# Fitting a minibinder to a nuclear transport factor 2 family protein

A tyrosine on one of the target's strands offers a hydrogen-bonding hydroxyl amid a patch of hydrophobic side chains, with charged residues nearby. The target is a nuclear transport factor 2 family protein from Pseudomonadota, and its partner is a 93-residue minibinder. All structures and binding outcomes here come from computation, not measurement.

Target sequence: MSAPHPEAQVDAVRKVIERYLDAVRTWNEGEFRATFDPHANIAHYYVKGDEIRTITLDEFVKVIGSLHQKYDNAEEKAKEIDVRIVDHIASVRVPFAFVMGDKAMEGQDLFNLACCKGEWKIMHKSYYL

Starting binder sequence: GRRVDLYERAKRLHRRVLDLLAEFPEDEEFRRDAETFFEDLRNALGVEEDPFDPKIRVREDFEDYDDYALAMTIVEGERAVREALRRHGRPVQ

A model of the two together, with the target as the first chain:
């Protein structure tokens, strides 16, 4: 088997992040979950309390879903999608603005992905906003 | 068009947390989790005191809640409740 071209791997990882962002914007739970490994963890750095809080994918779905139940729009707008690949794993930095109604909150995402069975999946997300 | 009121969900969860503190007063882990929940709730709603005191009521229609923080606070508070119920052999609802 030939190895994928490095730029093709970068494009594939970028597309997973774009799929994630689109799923948040349209609130498509199925598409949202499809970008993650089912056992992924999401670590939130709570700036105000200077604490780390870790939640499951199921809990994260509830957070985003709750925002969409309140607002007609809730969307993570990426300012950059900065992909770095190391063999079977990748990291992606996404500085963002999260828009809800007329409000925006700025933050940073760090995604860690792995390529498993030919598919890139998010294993972990660390973020604050 | 409001479909789900995060403020009302938080208010209901707050009452449930208080009930469990009263029911299991010796659960130190839940007491710590409850204190975290109360502080996070005050911060998300922008209040200094009991967020559900009627005299401190925040009008949702005109107030700038940190709704992302509120949604996170609710999810974490619900986990704390589930964990406490599990520790005490109670049904997780």
């Amino acid at each position: 088997m030939s190895a994928p071209h490095p730029e093709a791997q970068v494009d594939a990882v970028r597309k997973v992040i774009e799929r994630y962002l689109d799923a948040v914007r349209t609130w498509n739970e199925g598409e949202f979950r499809a970008t993650f490994d089912p056992h992924a963890n999401i670590a939130h750095y709570y700036v105000k309390g200077d604490e780390i809080r870790t939640i499951t994918l199921d809990e994260f779905v509830k957070v985003i879903g709750s925002l969409h139940q309140k607002y007609d729009n809730a969307e993570e707008k990426a300012k950059e999608i900065d992909v770095r690949i190391v063999d079977h794993i990748a990291s992606v930095r996404v500085p963002f603005a999260f828009v809800m109604g007329d409000k925006a909150m700025e933050g940073q995402d760090l995604f860690n992905l792995a390529c498993c069975k030919g598919e890139w999946k998010i294993m972990h997300k660390s973020y604050y906003l | 068009g409001r479909r789900v009121d995060l403020y009302e969900r938080a208010k209901r969860l707050h009452r449930r947390v208080l009930d469990l503190l009263a029911e299991f007063p010796e659960d130190e882990e839940f007491r710590r989790d409850a204190e975290t929940f109360f502080e996070d709730l005050r911060n998300a709603l922008g209040v200094e005191e009991d967020p559900f005191d009627p005299k401190i009521r925040v009008r949702e229609d005109f107030e700038d809640y940190d709704d992302y923080a509120l949604a996170m606070t609710i999810v974490e508070g619900e986990r704390a409740v589930r964990e406490a119920l599990r520790r005490h052999g109670r049904p997780v609802q």

At the start, the binder's helix 3 lies across the site, where its Tyr68 hydrogen-bonds to that tyrosine, target Tyr127. Each substitution is made in the binder, and each mutant is built from and compared with the best design so far.

## The flanks and the hydrophobic patch

Is the N43D mutant worth pursuing for binding?

Result: Not for binding, which is predicted to be unchanged. In binder helix 2, Asn43 rests against target Lys48. Aspartate keeps that contact and adds a salt bridge, while binder Arg3 gains a hydrogen bond to the backbone of target Gln69. The new charge pair may only repay the cost of shedding water. Asn43 stays.

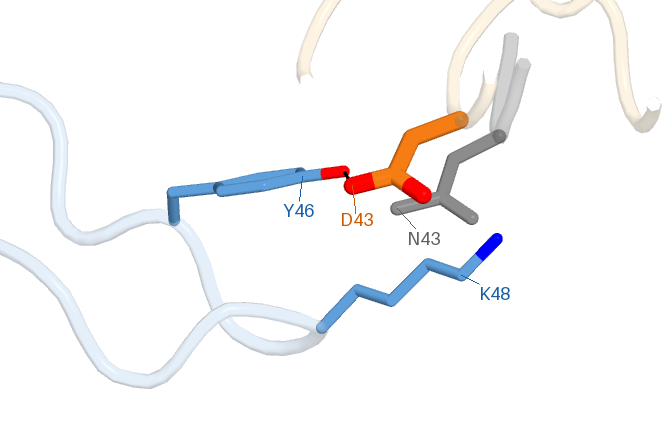
N43D, with the old side chain in gray, the new one in orange, and target Tyr46 and Lys48 in blue. Here and below, any dashes link polar atoms that lie close in one sampled model; a bond that most other predictions lack is treated as absent in the text.

Is binding lost with R57E?

Result: No, predicted binding improves, and R57E is carried forward. Neither residue at this binder loop position holds a lasting contact with the target. Elsewhere, binder Ala69 comes to rest on target Tyr46, and binder Val4 loses its backbone hydrogen bond with target Gln69. The benefit seems indirect, perhaps through loop shape or overall charge.

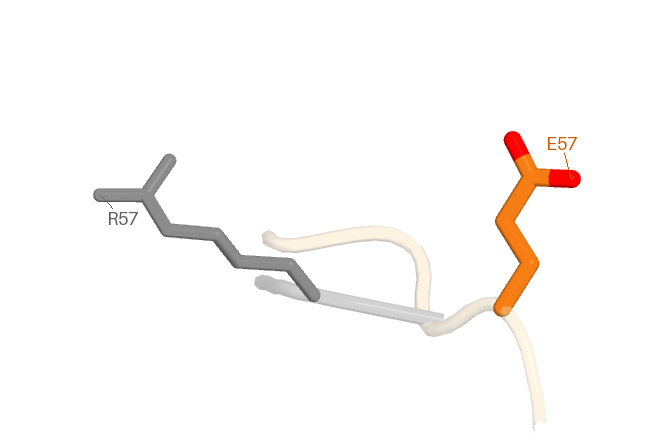
R57E, with the old binder laid onto the new pose and no target residue near enough to draw.

Before Y68W goes on the order sheet, does it hurt binding?

Result: Yes, modelled binding suffers. In helix 3, binder Tyr68 nestles against target Val63, Leu67, Phe98, Tyr127 and Leu129. Tryptophan keeps these contacts and the hydrogen bond, and also reaches target Phe60 and Ile64. However, binder Arg79 loses its hydrogen bond to the backbone of target Thr54, suggesting that the larger ring shifts the helix. Tyr68 stays.

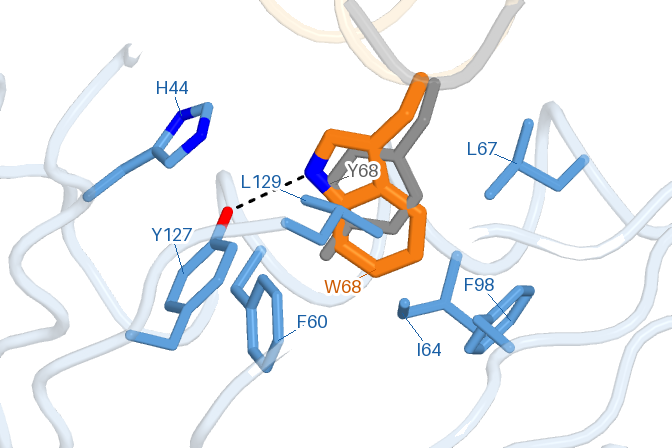
Y68W among target His44, Phe60, Ile64, Leu67, Phe98, Tyr127 and Leu129.

Is R3E worth pursuing for binding?

Result: Not for binding, which is computed to be about the same. Near the N-terminus, binder Arg3 hydrogen-bonds to the backbone of target His68 and Gln69, leans on target Gln69 and Lys70, and forms a salt bridge with target Asp72. Glutamate gives all this up, so these contacts probably contribute little. Arg3 is retained.

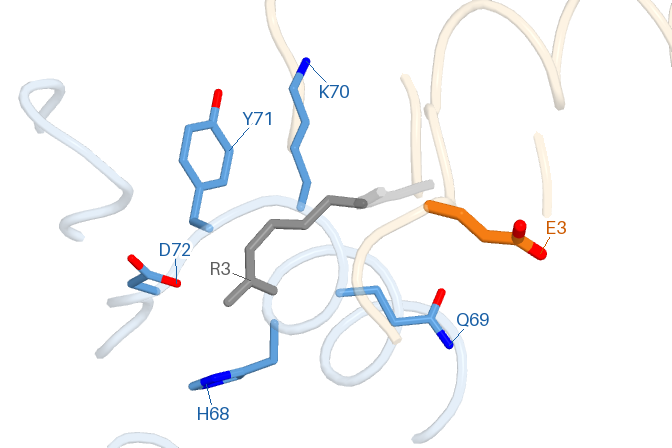
R3E beside target His68, Gln69, Lys70, Tyr71 and Asp72.

Is binding lost with N43D now that Glu57 is in the binder?

Result: No, it is predicted to be preserved. Here binder Asn43 touches target Tyr46 and Lys48 and makes a backbone hydrogen bond to the lysine. Aspartate keeps only that bond and forms no salt bridge. A negative charge shows no advantage in either background, and Asn43 remains.

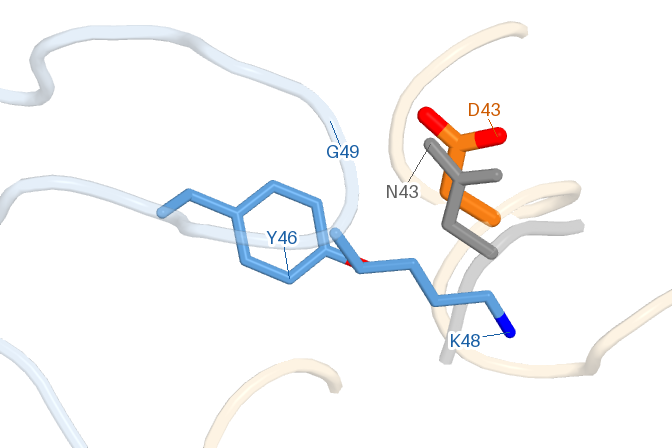
N43D beside target Tyr46, Lys48 and Gly49.

## The face of helix 3

Before R79K is ordered, does it hurt binding to the target?

Result: Yes, predicted binding suffers. Binder Arg79 lies against target Glu59, forms a salt bridge with it and hydrogen-bonds to the backbone of target Thr54. Lysine holds the glutamate but loses the backbone bond, suggesting that arginine's branched tip is needed to serve both partners. Binder Val4 regains its bond with target Gln69, and a like-charge approach between binder Glu39 and target Glu51 disappears, but these changes do not compensate. Arg79 stays.

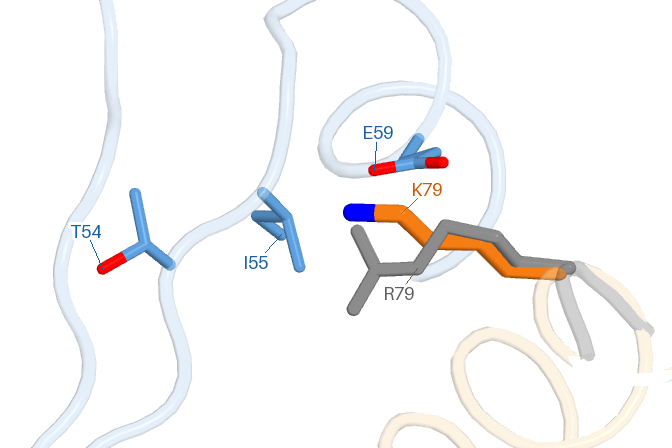
R79K with target Thr54, Ile55 and Glu59.

Is the Y68K mutant worth pursuing?

Result: No, it is predicted to bind far worse. Binder Tyr68 covers the hydrophobic patch and bonds to target Tyr127, whereas the lysine mutant cannot be placed reliably, so its contacts are unknown. Losing the ring and bringing a charge onto a nonpolar surface are the likely costs. Tyr68 is kept.

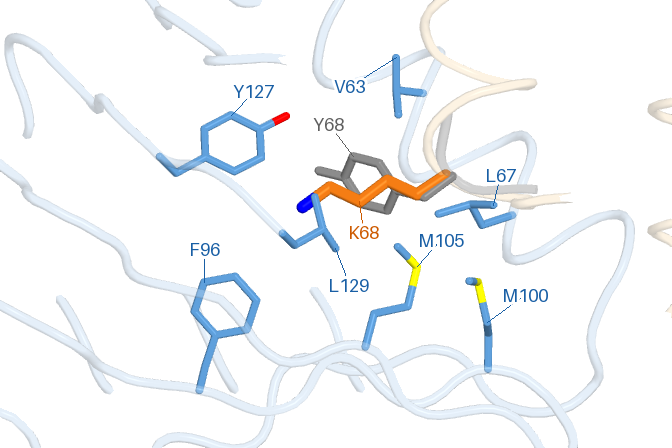
Y68K laid onto the earlier design's pose, with target Val63, Leu67, Phe96, Met100, Met105, Tyr127 and Leu129.

Is binding lost with E76L?

Result: No, computed binding strengthens, and E76L joins R57E in the best design so far. Binder Glu76 both touches target Arg53 and forms a salt bridge with it. Leucine keeps the contact without the charge, and binder Glu39 no longer sits close to the like-charged target Glu51. Arginine has a hydrocarbon stem, and covering it with a nonpolar side chain may be worth more here than pairing its charge.

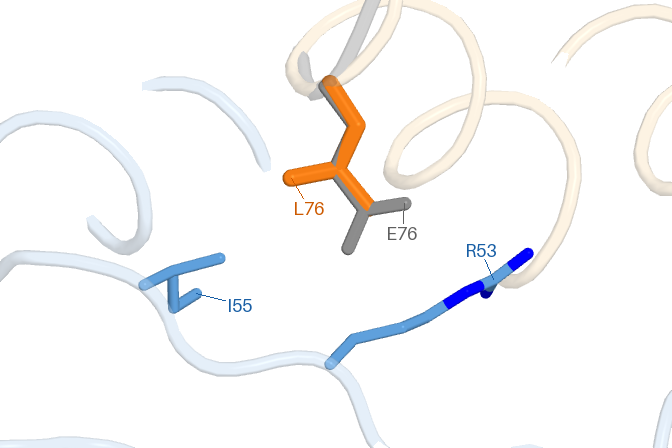
E76L with target Arg53 and Ile55.

If M72I goes on the order sheet, will it hurt binding?

Result: No, it is expected to be essentially neutral. Binder Met72 contacts target His44, Arg53, Ile55 and Val63. Isoleucine lets go of target Ile55, but binder Leu76 picks that residue up, which may balance the loss. Binder Arg3 also settles against target Gln69. Met72 stays.

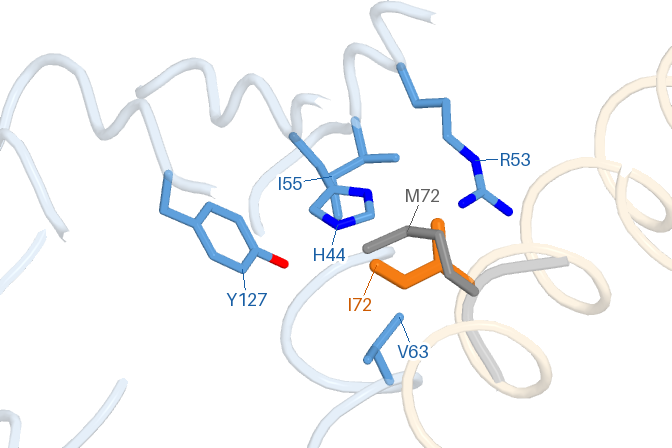
M72I among target His44, Arg53, Ile55, Val63 and Tyr127.

## The loop before helix 3 and the N-terminus

Is the F62S mutant worth pursuing for binding?

Result: Yes, it is predicted to bind better, and F62S is carried forward. In the binder's loop, Phe62 has no persistent target contact, and serine only grazes target Lys103. Nearby, binder Glu60 gains a salt bridge with target Lys70 and a backbone hydrogen bond to target Lys103, while binder Asp67 reaches target Met100. Removing the bulky ring plausibly lets the loop settle closer.

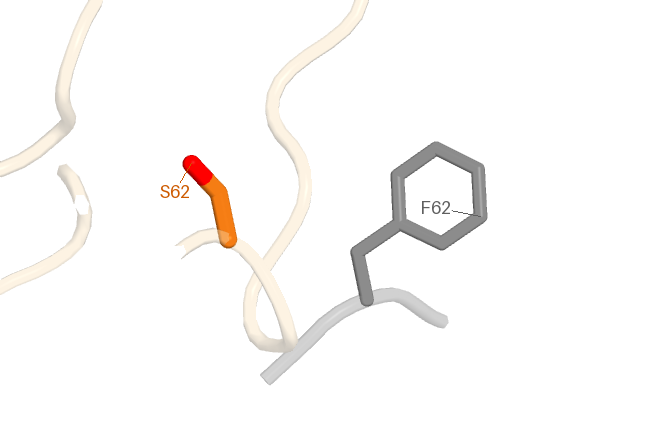
F62S, with the old binder laid onto the new pose and no target residue close enough to show.

Is binding lost with D66L?

Result: Yes, modelled binding declines. Binder Asp66, just before helix 3, rests on target Met105, whereas leucine merely brushes target Lys48. Binder Ala44 and Thr73 lose their hydrogen bonds to target Tyr46 and Arg53, respectively, and binder Asp67 leaves target Met100. Although binder Arg3 gains a bond to the backbone of target Lys70, the scattered losses suggest poorer seating overall. Asp66 stays.

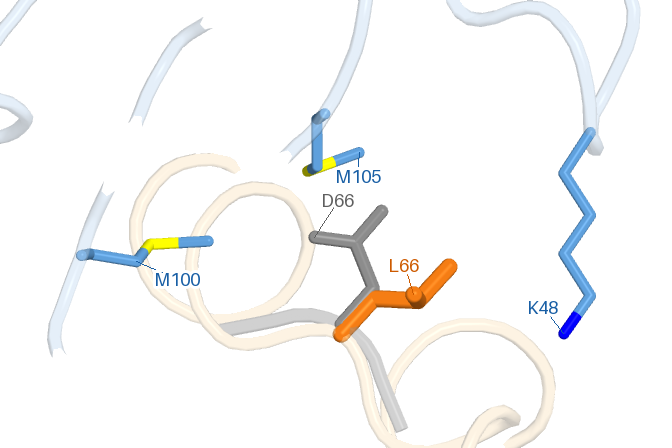
D66L with target Lys48, Met100 and Met105.

Before R3S is ordered, does it hurt binding?

Result: No, the prediction is essentially neutral. In the best design so far, binder Arg3 touches target Gln69 and hydrogen-bonds to its backbone. Serine does neither, and binder Leu6 also slips off target Lys70. This edge again seems to bear little load. Arg3 remains.

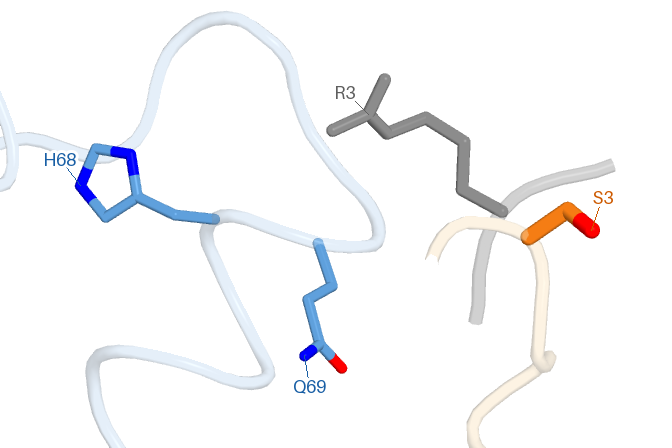
R3S near target His68 and Gln69.

Is R3K worth pursuing?

Result: Not for binding, which is expected to stay about level. Lysine exchanges binder Arg3's contacts with target Gln69 for packing against target Lys70 and a salt bridge with target Asp72. A mobile chain end may switch partners at little cost or profit. The substitution is not kept.

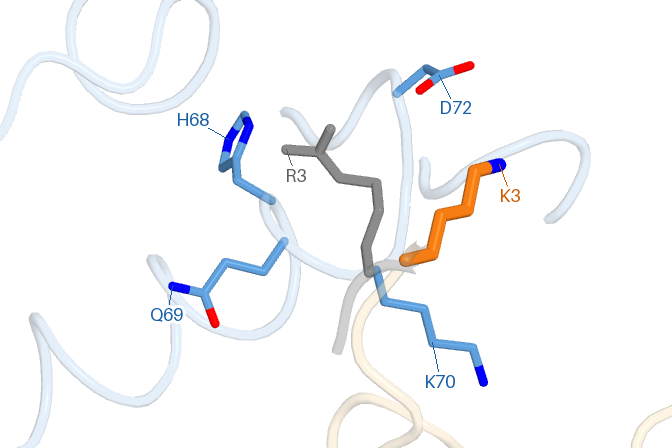
R3K near target His68, Gln69, Lys70 and Asp72.

Is binding lost with D66A?

Result: Yes, predicted binding declines. Alanine loses binder Asp66's contact with target Met105. Binder Ala44 and Glu60 lose their backbone hydrogen bonds to target Tyr46 and Lys103, respectively, and binder Asp67 leaves target Met100, though binder Arg9 gains a bond to target Ser66. Since both small and large nonpolar replacements fare worse, aspartate itself probably matters, perhaps by capping the start of helix 3. Asp66 is retained.

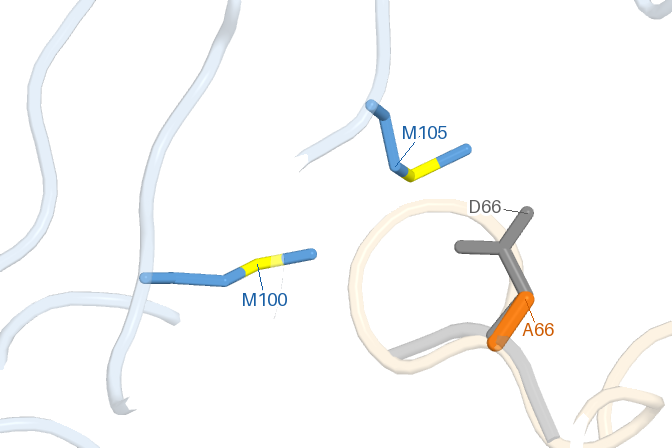
D66A with target Met100 and Met105.

## Helix 3 and the N-terminal edge

Before L76I goes on the order sheet, does it hurt binding?

Result: No, its computed effect is essentially neutral. At this position in binder helix 3, leucine and isoleucine both lie against target Arg53 and Ile55. The mutant also adds packing between binder Arg79 and target Glu59. Nonpolar bulk seems to matter more than where the side chain branches. Leu76 stays.

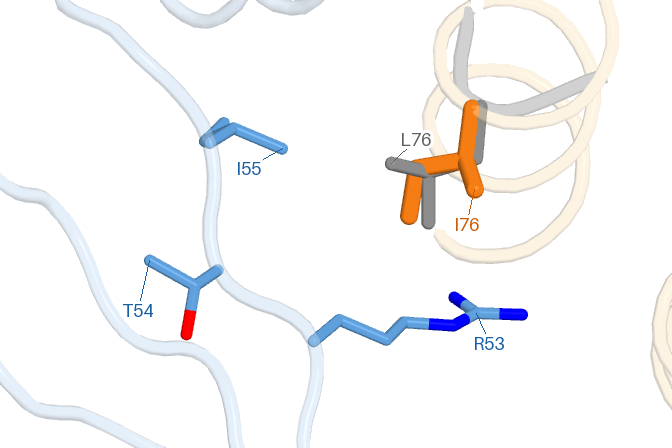
L76I with target Arg53, Thr54 and Ile55.

Is the R3P mutant worth pursuing for binding?

Result: Not for binding, which is modelled as unchanged. Proline only skims target Gln69 and lacks the hydrogen bond made by binder Arg3. Its rigid backbone is apparently tolerated this near the chain end. Arg3 is kept.

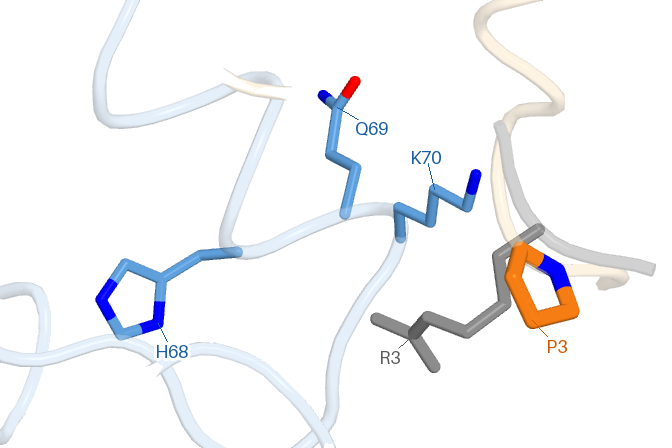
R3P near target His68, Gln69 and Lys70.

Is binding lost with R9L?

Result: No, predicted binding is preserved. In helix 1 of the best design so far, binder Arg9 makes only glancing contact with target Ser66 and Gln69. Leucine holds on to neither, but there is probably little to lose. Arg9 stays.

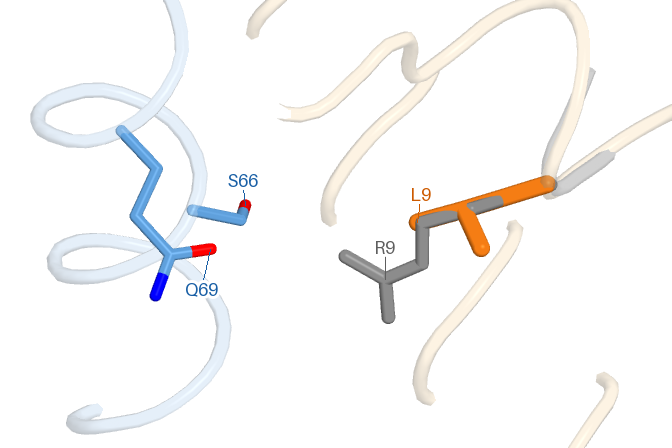
R9L near target Ser66 and Gln69.

Before R9Q is ordered, does it hurt binding to the target?

Result: No, it is predicted to be essentially neutral. Glutamine drops binder Arg9's faint contacts with target Ser66 and Gln69 and finds no stable target partner. With polar and nonpolar replacements behaving alike, the position appears peripheral. Arg9 remains.

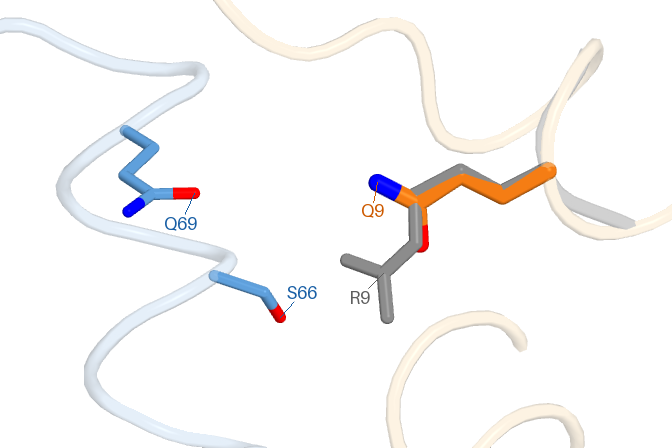
R9Q near target Ser66 and Gln69.

## The whole interface

The best design overall carries R57E/F62S/E76L and is predicted to bind far better than the starting design.

Final binder sequence: GRRVDLYERAKRLHRRVLDLLAEFPEDEEFRRDAETFFEDLRNALGVEEDPFDPKIEVREDSEDYDDYALAMTIVLGERAVREALRRHGRPVQ

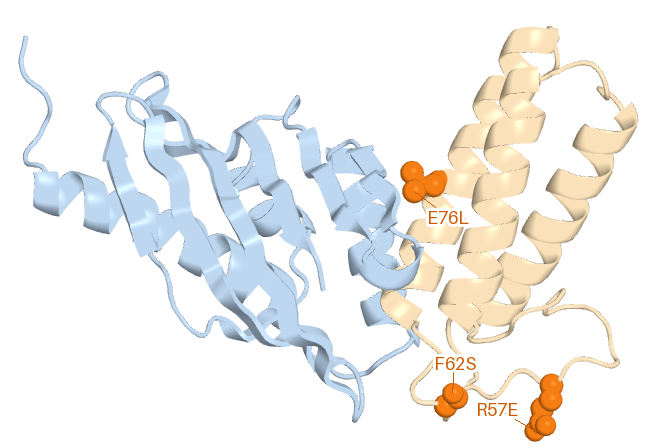
The final complex, with the target in pale blue, the binder in pale orange and the R57E/F62S/E76L side chains as orange spheres.

The predictions favor an interface carried by binder helix 3. Position 68 calls for tyrosine, which fits the hydrophobic patch and bonds to target Tyr127. Positions 72 and 76 suit medium-sized nonpolar side chains near target Arg53 and Ile55: methionine or isoleucine at 72, and leucine or isoleucine at 76. Position 79 favors arginine, which engages both target Glu59 and the backbone of target Thr54.

In the preceding binder loop, the predictions favor Glu57, Ser62 and Asp66, probably more for their indirect effects than for their own contacts. Binder positions 3, 9 and 43 are indifferent to the substitutions tried, even those that add a salt bridge. The choices to avoid for predicted binding are a positive charge or a larger ring at 68, lysine at 79, and a nonpolar replacement for the aspartate at 66.